The target is Autophagy-related 8a, isoform A.

Target sequence: MKFQYKEEHAFEKRRAEGDKIRRKYPDRVPVIVEKAPKARIGDLDKKKYLVPSDLTVGQFYFLIRKRIHLRPEDALFFFVNNVIPPTSATMGSLYQEHHEEDYFLYIAYSDENVYGMAKIN

Starting nanobody, numbered sequentially along the chain: EVQLVESGGGLVQPGGSLRLSCTTSTSISDLYFIGWYRQAPGKQRELVASIIWGRNPQYADSMKGRFTISRDNARNTVFLEMNNLTTEDTAVYYCNAELLLANWDNVDYWGQGTQVTVSS

Backbone model:
Amino acid sequence: MKFQYKEEHAFEKRRAEGDKIRRKYPDRVPVIVEKAPKARIGDLDKKKYLVPSDLTVGQFYFLIRKRIHLRPEDALFFFVNNVIPPTSATMGSLYQEHHEEDYFLYIAYSDENVYGMAKIN
Amino acid sequence: EVQLVESGGGLVQPGGSLRLSCTTSTSISDLYFIGWYRQAPGKQRELVASIIWGRNPQYADSMKGRFTISRDNARNTVFLEMNNLTTEDTAVYYCNAELLLANWDNVDYWGQGTQVTVSS
């Protein structure tokens, strides 16, 4: 998956930041959240989040829906390594399995259940 | 930036009661943790009572049954009701909160504290 944050920031700078954050806040995980290509959904005003490790993916969905002002009927899907993570997983377990070498977890979001799919209408 | 303002402290006789308030500048629903700490002169700050998002209130063992933490989400306020106070409860009481979705620079915030004095 392609993230603008990686294009805009050098690997060594990202890794230094991620290492510092992980050491300072061991009970939280640093997450980069970006809109998937071609998604027709509201924008987040920030990409960088520091979330509790014991938060479930489902709880994180709720918080992101609130921040982009989604209505109850609006769809939201997360993608980690092109796979939709299970809602019962914790953000801590998701981070442990999928964090990158810069110590960030990268999550894309979309209104479609396939990464990079545009809505047909 | 979250601001926390404590109130309700004061002088009370042993056996008395006080209700502390902590008003937050953000919605209670944006907080992962909100709680009360206290610090007596010459002692380390200690957790008294707390609410973690999605969980029931928690209390330090010595405060169970005497202290109650509660919240009013509409007024962005958290309370600590303290009953059957003793001189050992004399301390500055601090409100502390952690954001659910924090910036990498600041996870938690502290109020300035409110003095509780239990004396005859």
């Amino acid at each position: 998956m392609k993230f603008q944050y990686k294009e805009e920031h050098a690997f060594e700078k990202r890794r230094a930041e991620g290492d510092k954050i992980r050491r300072k806040y061991p009970d939280r995980v640093p997450v980069i959240v970006e809109k998937a290509p071609k998604a027709r959904i509201g924008d987040l005003d920030k990409k960088k989040y520091l979330v509790p490790s014991d938060l479930t993916v489902g709880q994180f969905y709720f918080l992101i829906r609130k921040r982009i002002h989604l209505r109850p009927e609006d769809a939201l899907f997360f993608f980690v390594n092109n796979v939709i993570p299970p809602t019962s997983a914790t953000m801590g377990s998701l981070y442990q399995e999928h964090h990158e070498e810069d110590y960030f977890l990268y999550i894309a979001y979309s209104d479609e259940n396939v990464y990079g799919m545009a809505k047909i209408n | 930036e979250v601001q926390l303002v404590e109130s309700g402290g004061g002088l009370v006789q042993p056996g008395g009661s006080l209700r502390l308030s902590c008003t937050t500048s953000t919605s209670i629903s944006d907080l992962y943790f909100i709680g009360w700490y206290r610090q007596a002169p010459g002692k380390q700050r200690e957790l008294v009572a707390s609410i973690i998002w999605g969980r029931n209130p928690q209390y330090a063992d010595s405060m169970k049954g005497r202290f109650t933490i509660s919240r009013d989400n509409a007024r962005n306020t958290v309370f600590l009701e303290m009953n059957n106070l003793t001189t050992e409860d004399t301390a500055v009481y601090y409100c502390n909160a952690e954001l659910l979705l924090a910036n990498w620079d600041n996870v938690d915030y502290w109020g300035q504290g409110t003095q509780v004095t239990v004396s005859s």

All structures and binding outcomes here are computed predictions, with nothing measured in an assay.

Does L101K affect how the binder binds the target? The binder's L101, in CDR3, packs against the target's Y49, F60, L63 and R67. It seems to: predicted binding weakens sharply, and the starting design remains the running best. The complex can no longer be modelled with confidence. Lysine probably brings a charge into a largely greasy pocket, with an arginine already at the rim.

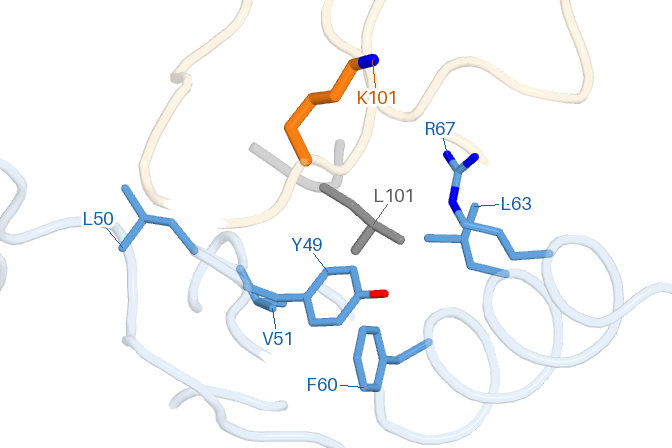
L101K near the target's Y49, F60, L63 and R67, with the old side chain gray, the new one orange and target residues blue. Here and below, any dashes link polar atoms that lie close in one sampled model; a bond that most other predictions lack is treated as absent in the text.

Do Y32F, W53R and L101I together disrupt association? Besides L101 in its pocket, these replace Y32 in CDR1, which contacts the target's P52 and hydrogen-bonds to D54, and W53 in CDR2, which rests on the target's L55 and Q59. Yes, predicted association is disrupted, and the edits are dropped. No reliable pose emerges. Isoleucine's branch near the backbone may fit the pocket poorly, but this design cannot single out a culprit.

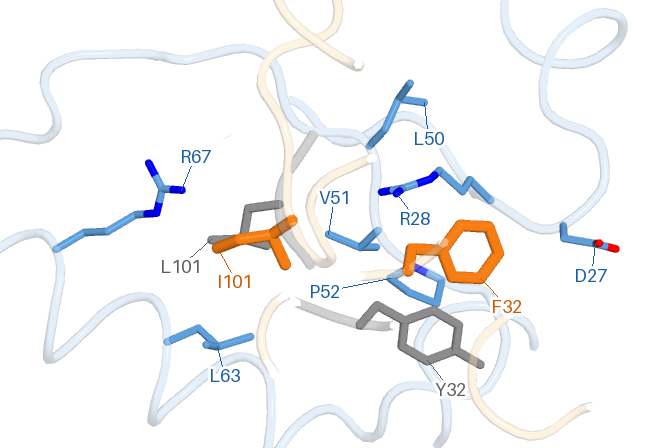
L101I and Y32F, with the target's R28, P52, L63 and R67.

What does S29G do to complex formation? S29, in CDR1, hydrogen-bonds to the target's K66. Complex formation is predicted to be essentially unaffected, so serine stays. Glycine makes no lasting contact, which suggests that the bond contributes little.

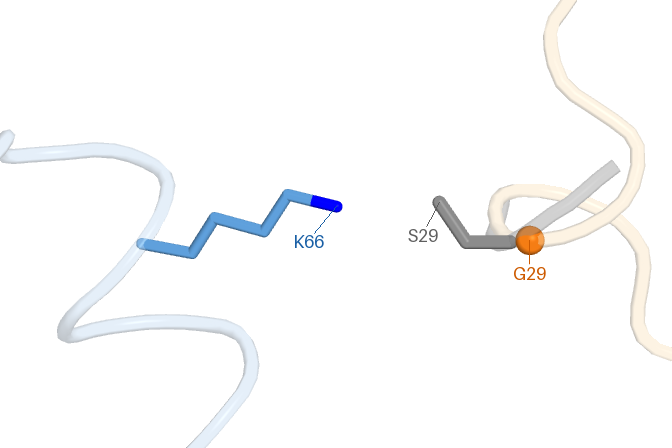
S29G beside the target's K66.

Does combining R55I, L100I and N103Y strengthen or weaken binding? R55 in CDR2 forms a salt bridge with the target's D54. In CDR3, L100 touches the target's L63 and bonds through its backbone to R28, while N103 only grazes the target's K46 and L50. Neither: predicted binding stays about the same, and the edits are not kept.

The salt bridge goes, while I100 retains its contacts and adds the target's L55. Y103 lies against the target's K46 and Y49 and hydrogen-bonds to R67, and the binder's W104 gains a backbone bond with the target's K48. These gains may offset a loss, or may each be worth little.

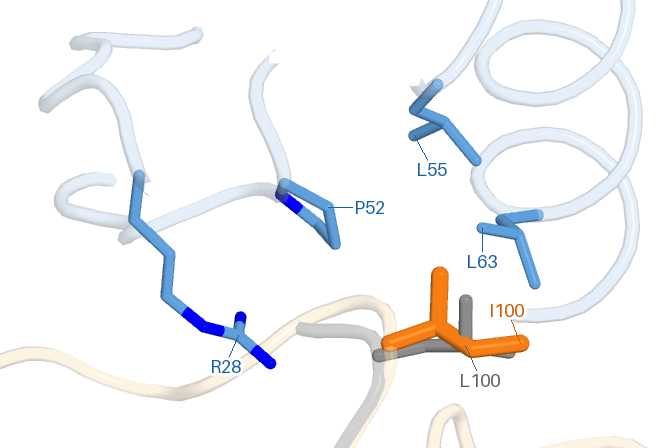
L100I among the target's R28, P52, L55 and L63.

Does S29Q, replacing the serine that bonds to the target's K66, make a better or a worse binder? Neither: it is predicted to be comparable, and serine again stays. Glutamine only brushes K66. With both a smaller and a larger residue tolerated, this position looks peripheral.

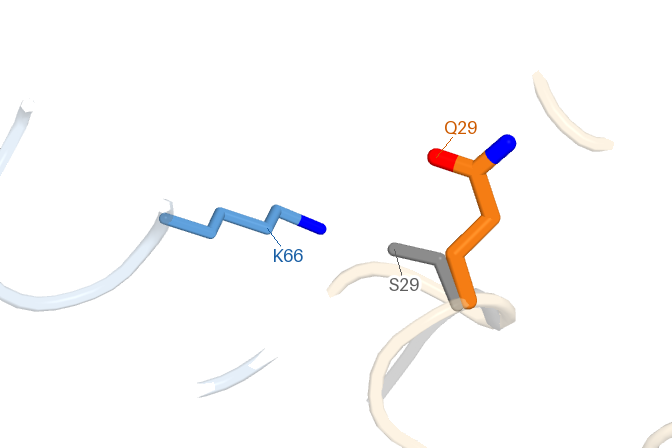
S29Q beside the target's K66.

Does R55N, replacing the arginine paired with the target's D54, improve on the running best? No, predicted binding is on a par, and the edit is left behind. Asparagine has no stable target contact, while the binder's W104 picks up the target's I32 and a hydrogen bond to the backbone of Y49. The salt bridge seems dispensable, perhaps because water competes well for both charges.

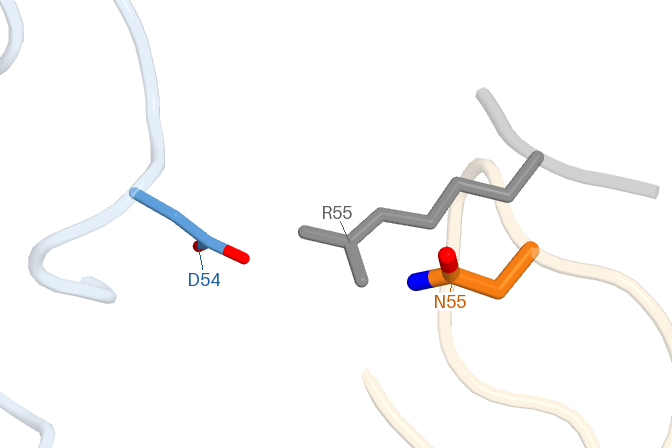
R55N with the target's D54.

Does E98Q affect binding? E98, in CDR3, makes a salt bridge with the target's R28. It seems to: predicted binding improves, and this design becomes the running best. Glutamine still reaches R28, now through a hydrogen bond. A neutral amide may be cheaper to strip of water than a carboxylate, while remaining a good partner for arginine.

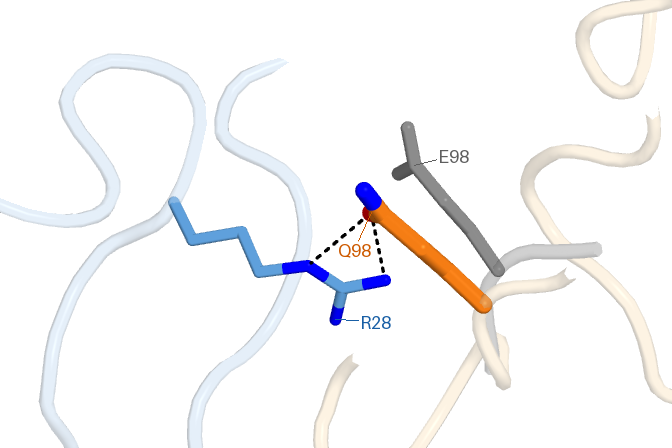
E98Q with the target's R28.

Does L99P disrupt association? L99, in CDR3, hydrogen-bonds to the target's R28 through its backbone. No, association is predicted to be promoted, and proline joins Q98 in the running best.

The backbone bond survives. The binder's Y32 shifts from the target's D54 to D27 and R28, its W53 gains contact with D54, and its L100 leaves the target's L63. Proline restricts backbone motion, so it may hold CDR3 in a shape suited to binding.

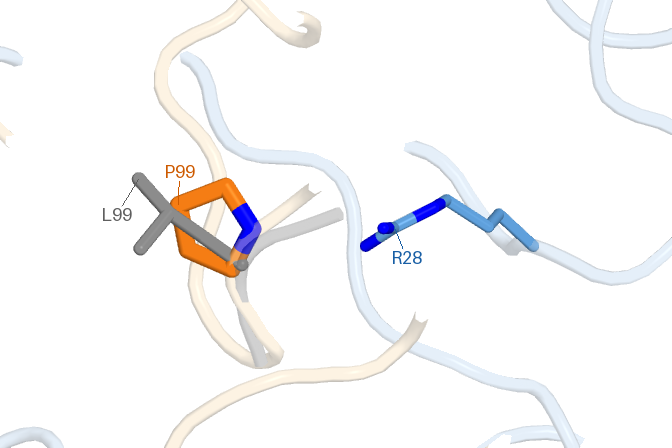
L99P with the target's R28.

How do W53L, V107L and D108K together bear on complex formation? W53 now covers the target's P52, D54, L55 and Q59. In CDR3, V107 leans on the target's Y25, which D108 only skims. Complex formation is predicted to be disfavoured, and the edits are discarded.

L53 hardly reaches the target's Q59, K108 has no consistent contact, and L107 touches the target's Y25 and R28. Despite small gains elsewhere, the binder's Y32 and Q98 lose their contacts with R28, and Y32 its bond to D27. That loosening could explain the decline, though it cannot be pinned on one edit.

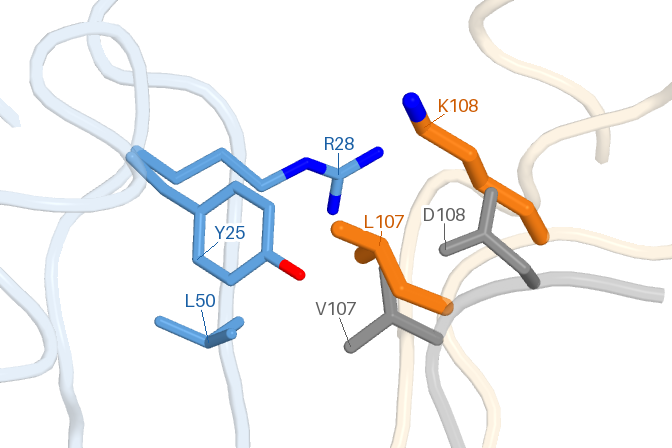
V107L and D108K near the target's Y25, R28 and L50.

Do W53R, N103P and W104I together strengthen or weaken binding? W53 lies over the target's P52, D54, L55 and Q59, and N103 now hydrogen-bonds to the target's R67. W104, in CDR3, fills a pocket formed by the target's E17, I21, P30, K48, L50 and F104, and pairs backbones with K48. They are predicted to strengthen it, and all three enter the running best.

R53 makes only glancing contact with the target's Q59, and P103 settles against the target's K46 and Y49. I104 keeps the backbone pairing and packs on the target's I21, K48 and F104. Isoleucine's branched shape favours an extended backbone, which may help that pairing, but the credit belongs to the set. W53R was also in the earlier design that lost its pose, so its own effect is unclear.

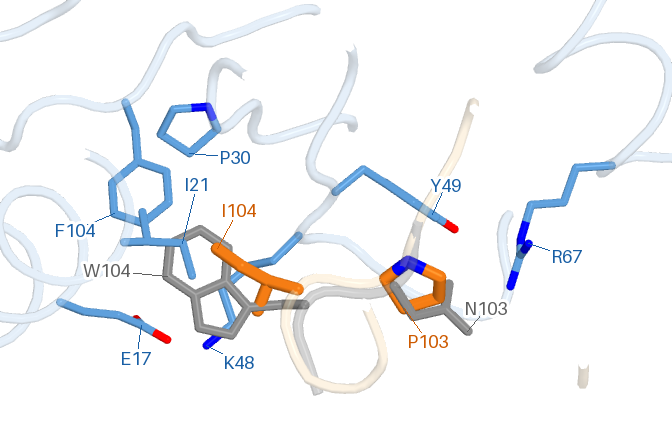
W104I and N103P with the target's I21, K48, Y49, R67 and F104.

Does A102M make a better or a worse binder? A102, in CDR3, forms a backbone-to-backbone hydrogen bond with the target's L50. The prediction is a worse binder, so alanine stays. Methionine keeps that bond, but the binder's P99 and L100 lose their backbone bonds to the target's R28, and its I104 shifts in the pocket. The longer side chain probably pushes the loop out of place.

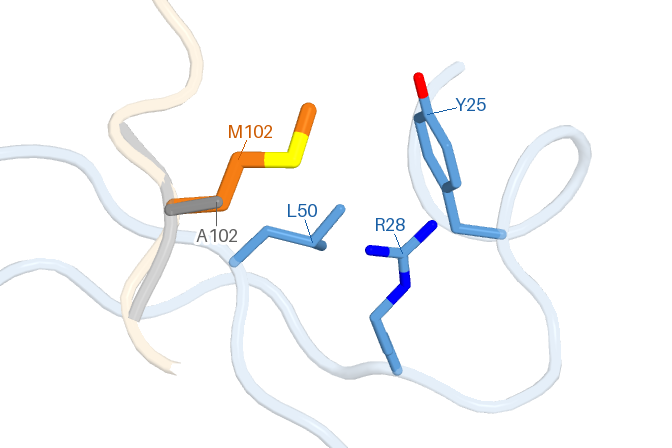
A102M near the target's Y25, R28 and L50.

Does Y32F alone improve on the running best? Y32 now hydrogen-bonds to the target's D27 and packs against D27, R28 and P52. No, predicted binding is level, and tyrosine is retained. Phenylalanine preserves the packing without the hydrogen bond, so the ring appears to matter more than the hydroxyl.

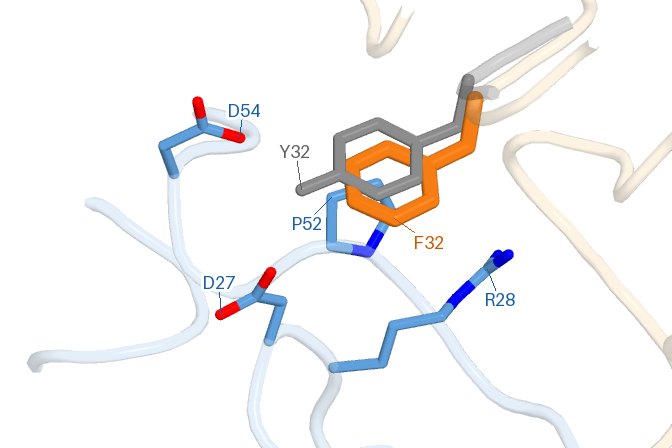
Y32F with the target's D27, R28 and P52.

Does I104V affect binding? The binder's I104 packs on the target's I21, K48 and F104 and pairs with the K48 backbone. It seems to: predicted binding weakens, and isoleucine stays. Valine keeps the pairing and touches the target's I21, K48, Y49 and L50, but no longer its F104. One carbon shorter, it probably underfills the pocket.

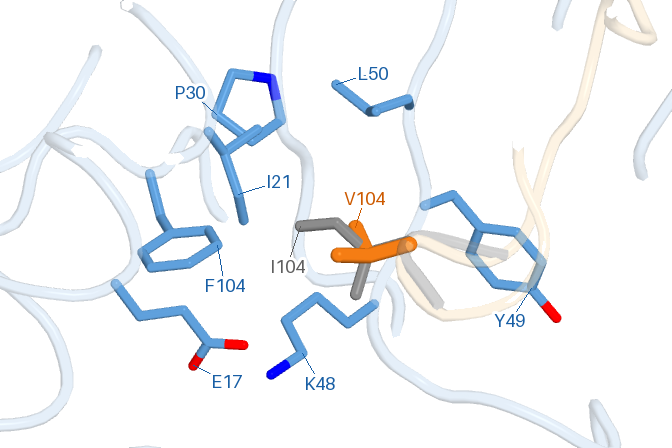
I104V among the target's I21, K48, Y49, L50 and F104.

Do Y32W, P99R and L101F together disrupt association? Y32 sits against the target's D27, R28 and P52, P99 bonds to R28 through its backbone, and L101 nestles among the target's Y49, F60, L63, I64 and R67. No, predicted association is about unchanged, and the running best stands.

W32 keeps the packing without the hydrogen bond to D27, R99 keeps the backbone bond, and F101 also reaches the target's V51. Elsewhere, the binder's D30 loses its salt bridge to the target's K66, and its I104 loses the target's F104. The pocket at 101 seems able to take an aromatic ring, although opposing effects could be cancelling.

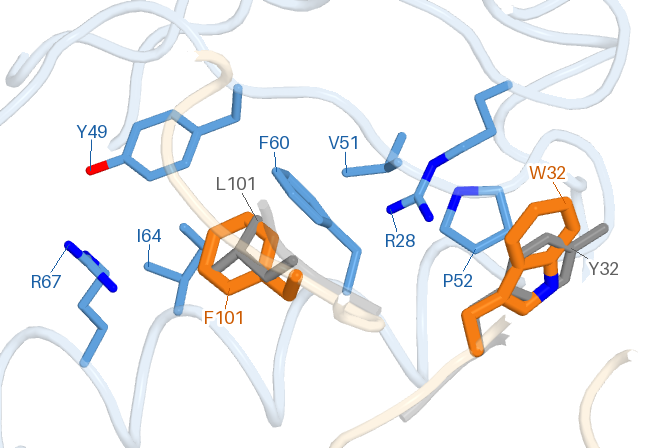
L101F and Y32W with the target's R28, Y49, V51, P52, F60 and I64.

What do D30L, P103V and V107I together do to complex formation? D30, in CDR1, forms a salt bridge with the target's K66. P103 rests on the target's K46 and Y49, and V107 on its Y25 and L50. Complex formation is predicted to be favoured, and all three are carried forward.

L30 packs against K66, V103 keeps proline's partners, and I107 holds on to Y25. The binder's I104 gains the target's P30 and Y49, while its R55 switches from the target's D54 to D27, which Y32 releases. Better nonpolar packing is a plausible reason, though no edit is tested alone.

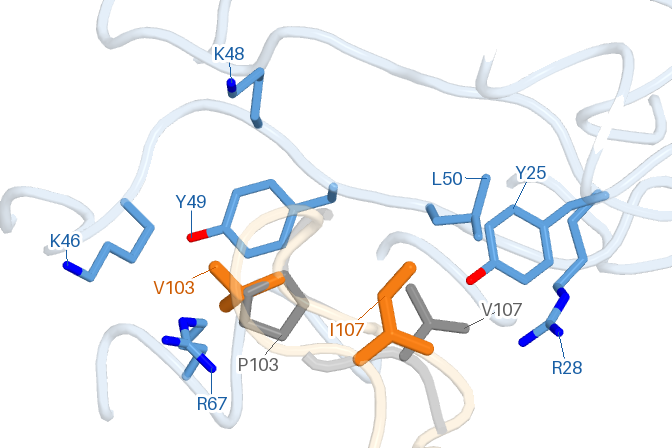
P103V and V107I near the target's Y25, K46, Y49 and L50.

That design is the overall best, with a confidently modelled interface and far better predicted binding than the start. It carries D30L, W53R, E98Q, L99P, N103V, W104I and V107I.

Final sequence: EVQLVESGGGLVQPGGSLRLSCTTSTSISLLYFIGWYRQAPGKQRELVASIIRGRNPQYADSMKGRFTISRDNARNTVFLEMNNLTTEDTAVYYCNAQPLLAVIDNIDYWGQGTQVTVSS

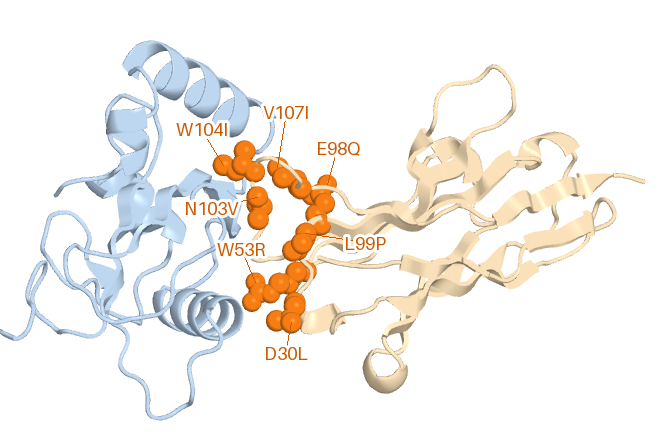
The final complex, with the target pale blue, the binder pale orange and side chains that differ from the start as orange spheres.

The predictions favor a binder whose CDR3 fills two hydrophobic pockets. Binder position 101 wants leucine, or possibly phenylalanine, against the target's Y49, F60, L63 and I64. Position 104 does well with isoleucine against the target's I21, P30 and L50. The backbones of binder residues 102 and 104 pair with the target strand at L50 and K48, with a small alanine preferred at 102.

Around that core, the predictions favor glutamine at binder position 98 for the target's R28 and proline at 99. They are also consistent with an aromatic ring at 32 and nonpolar residues at 30, 103 and 107. Positions 29 and 55 look forgiving, and a salt bridge is not automatically an asset. The edits to avoid are a positive charge at 101, a long side chain at 102 and shortening 104 to valine.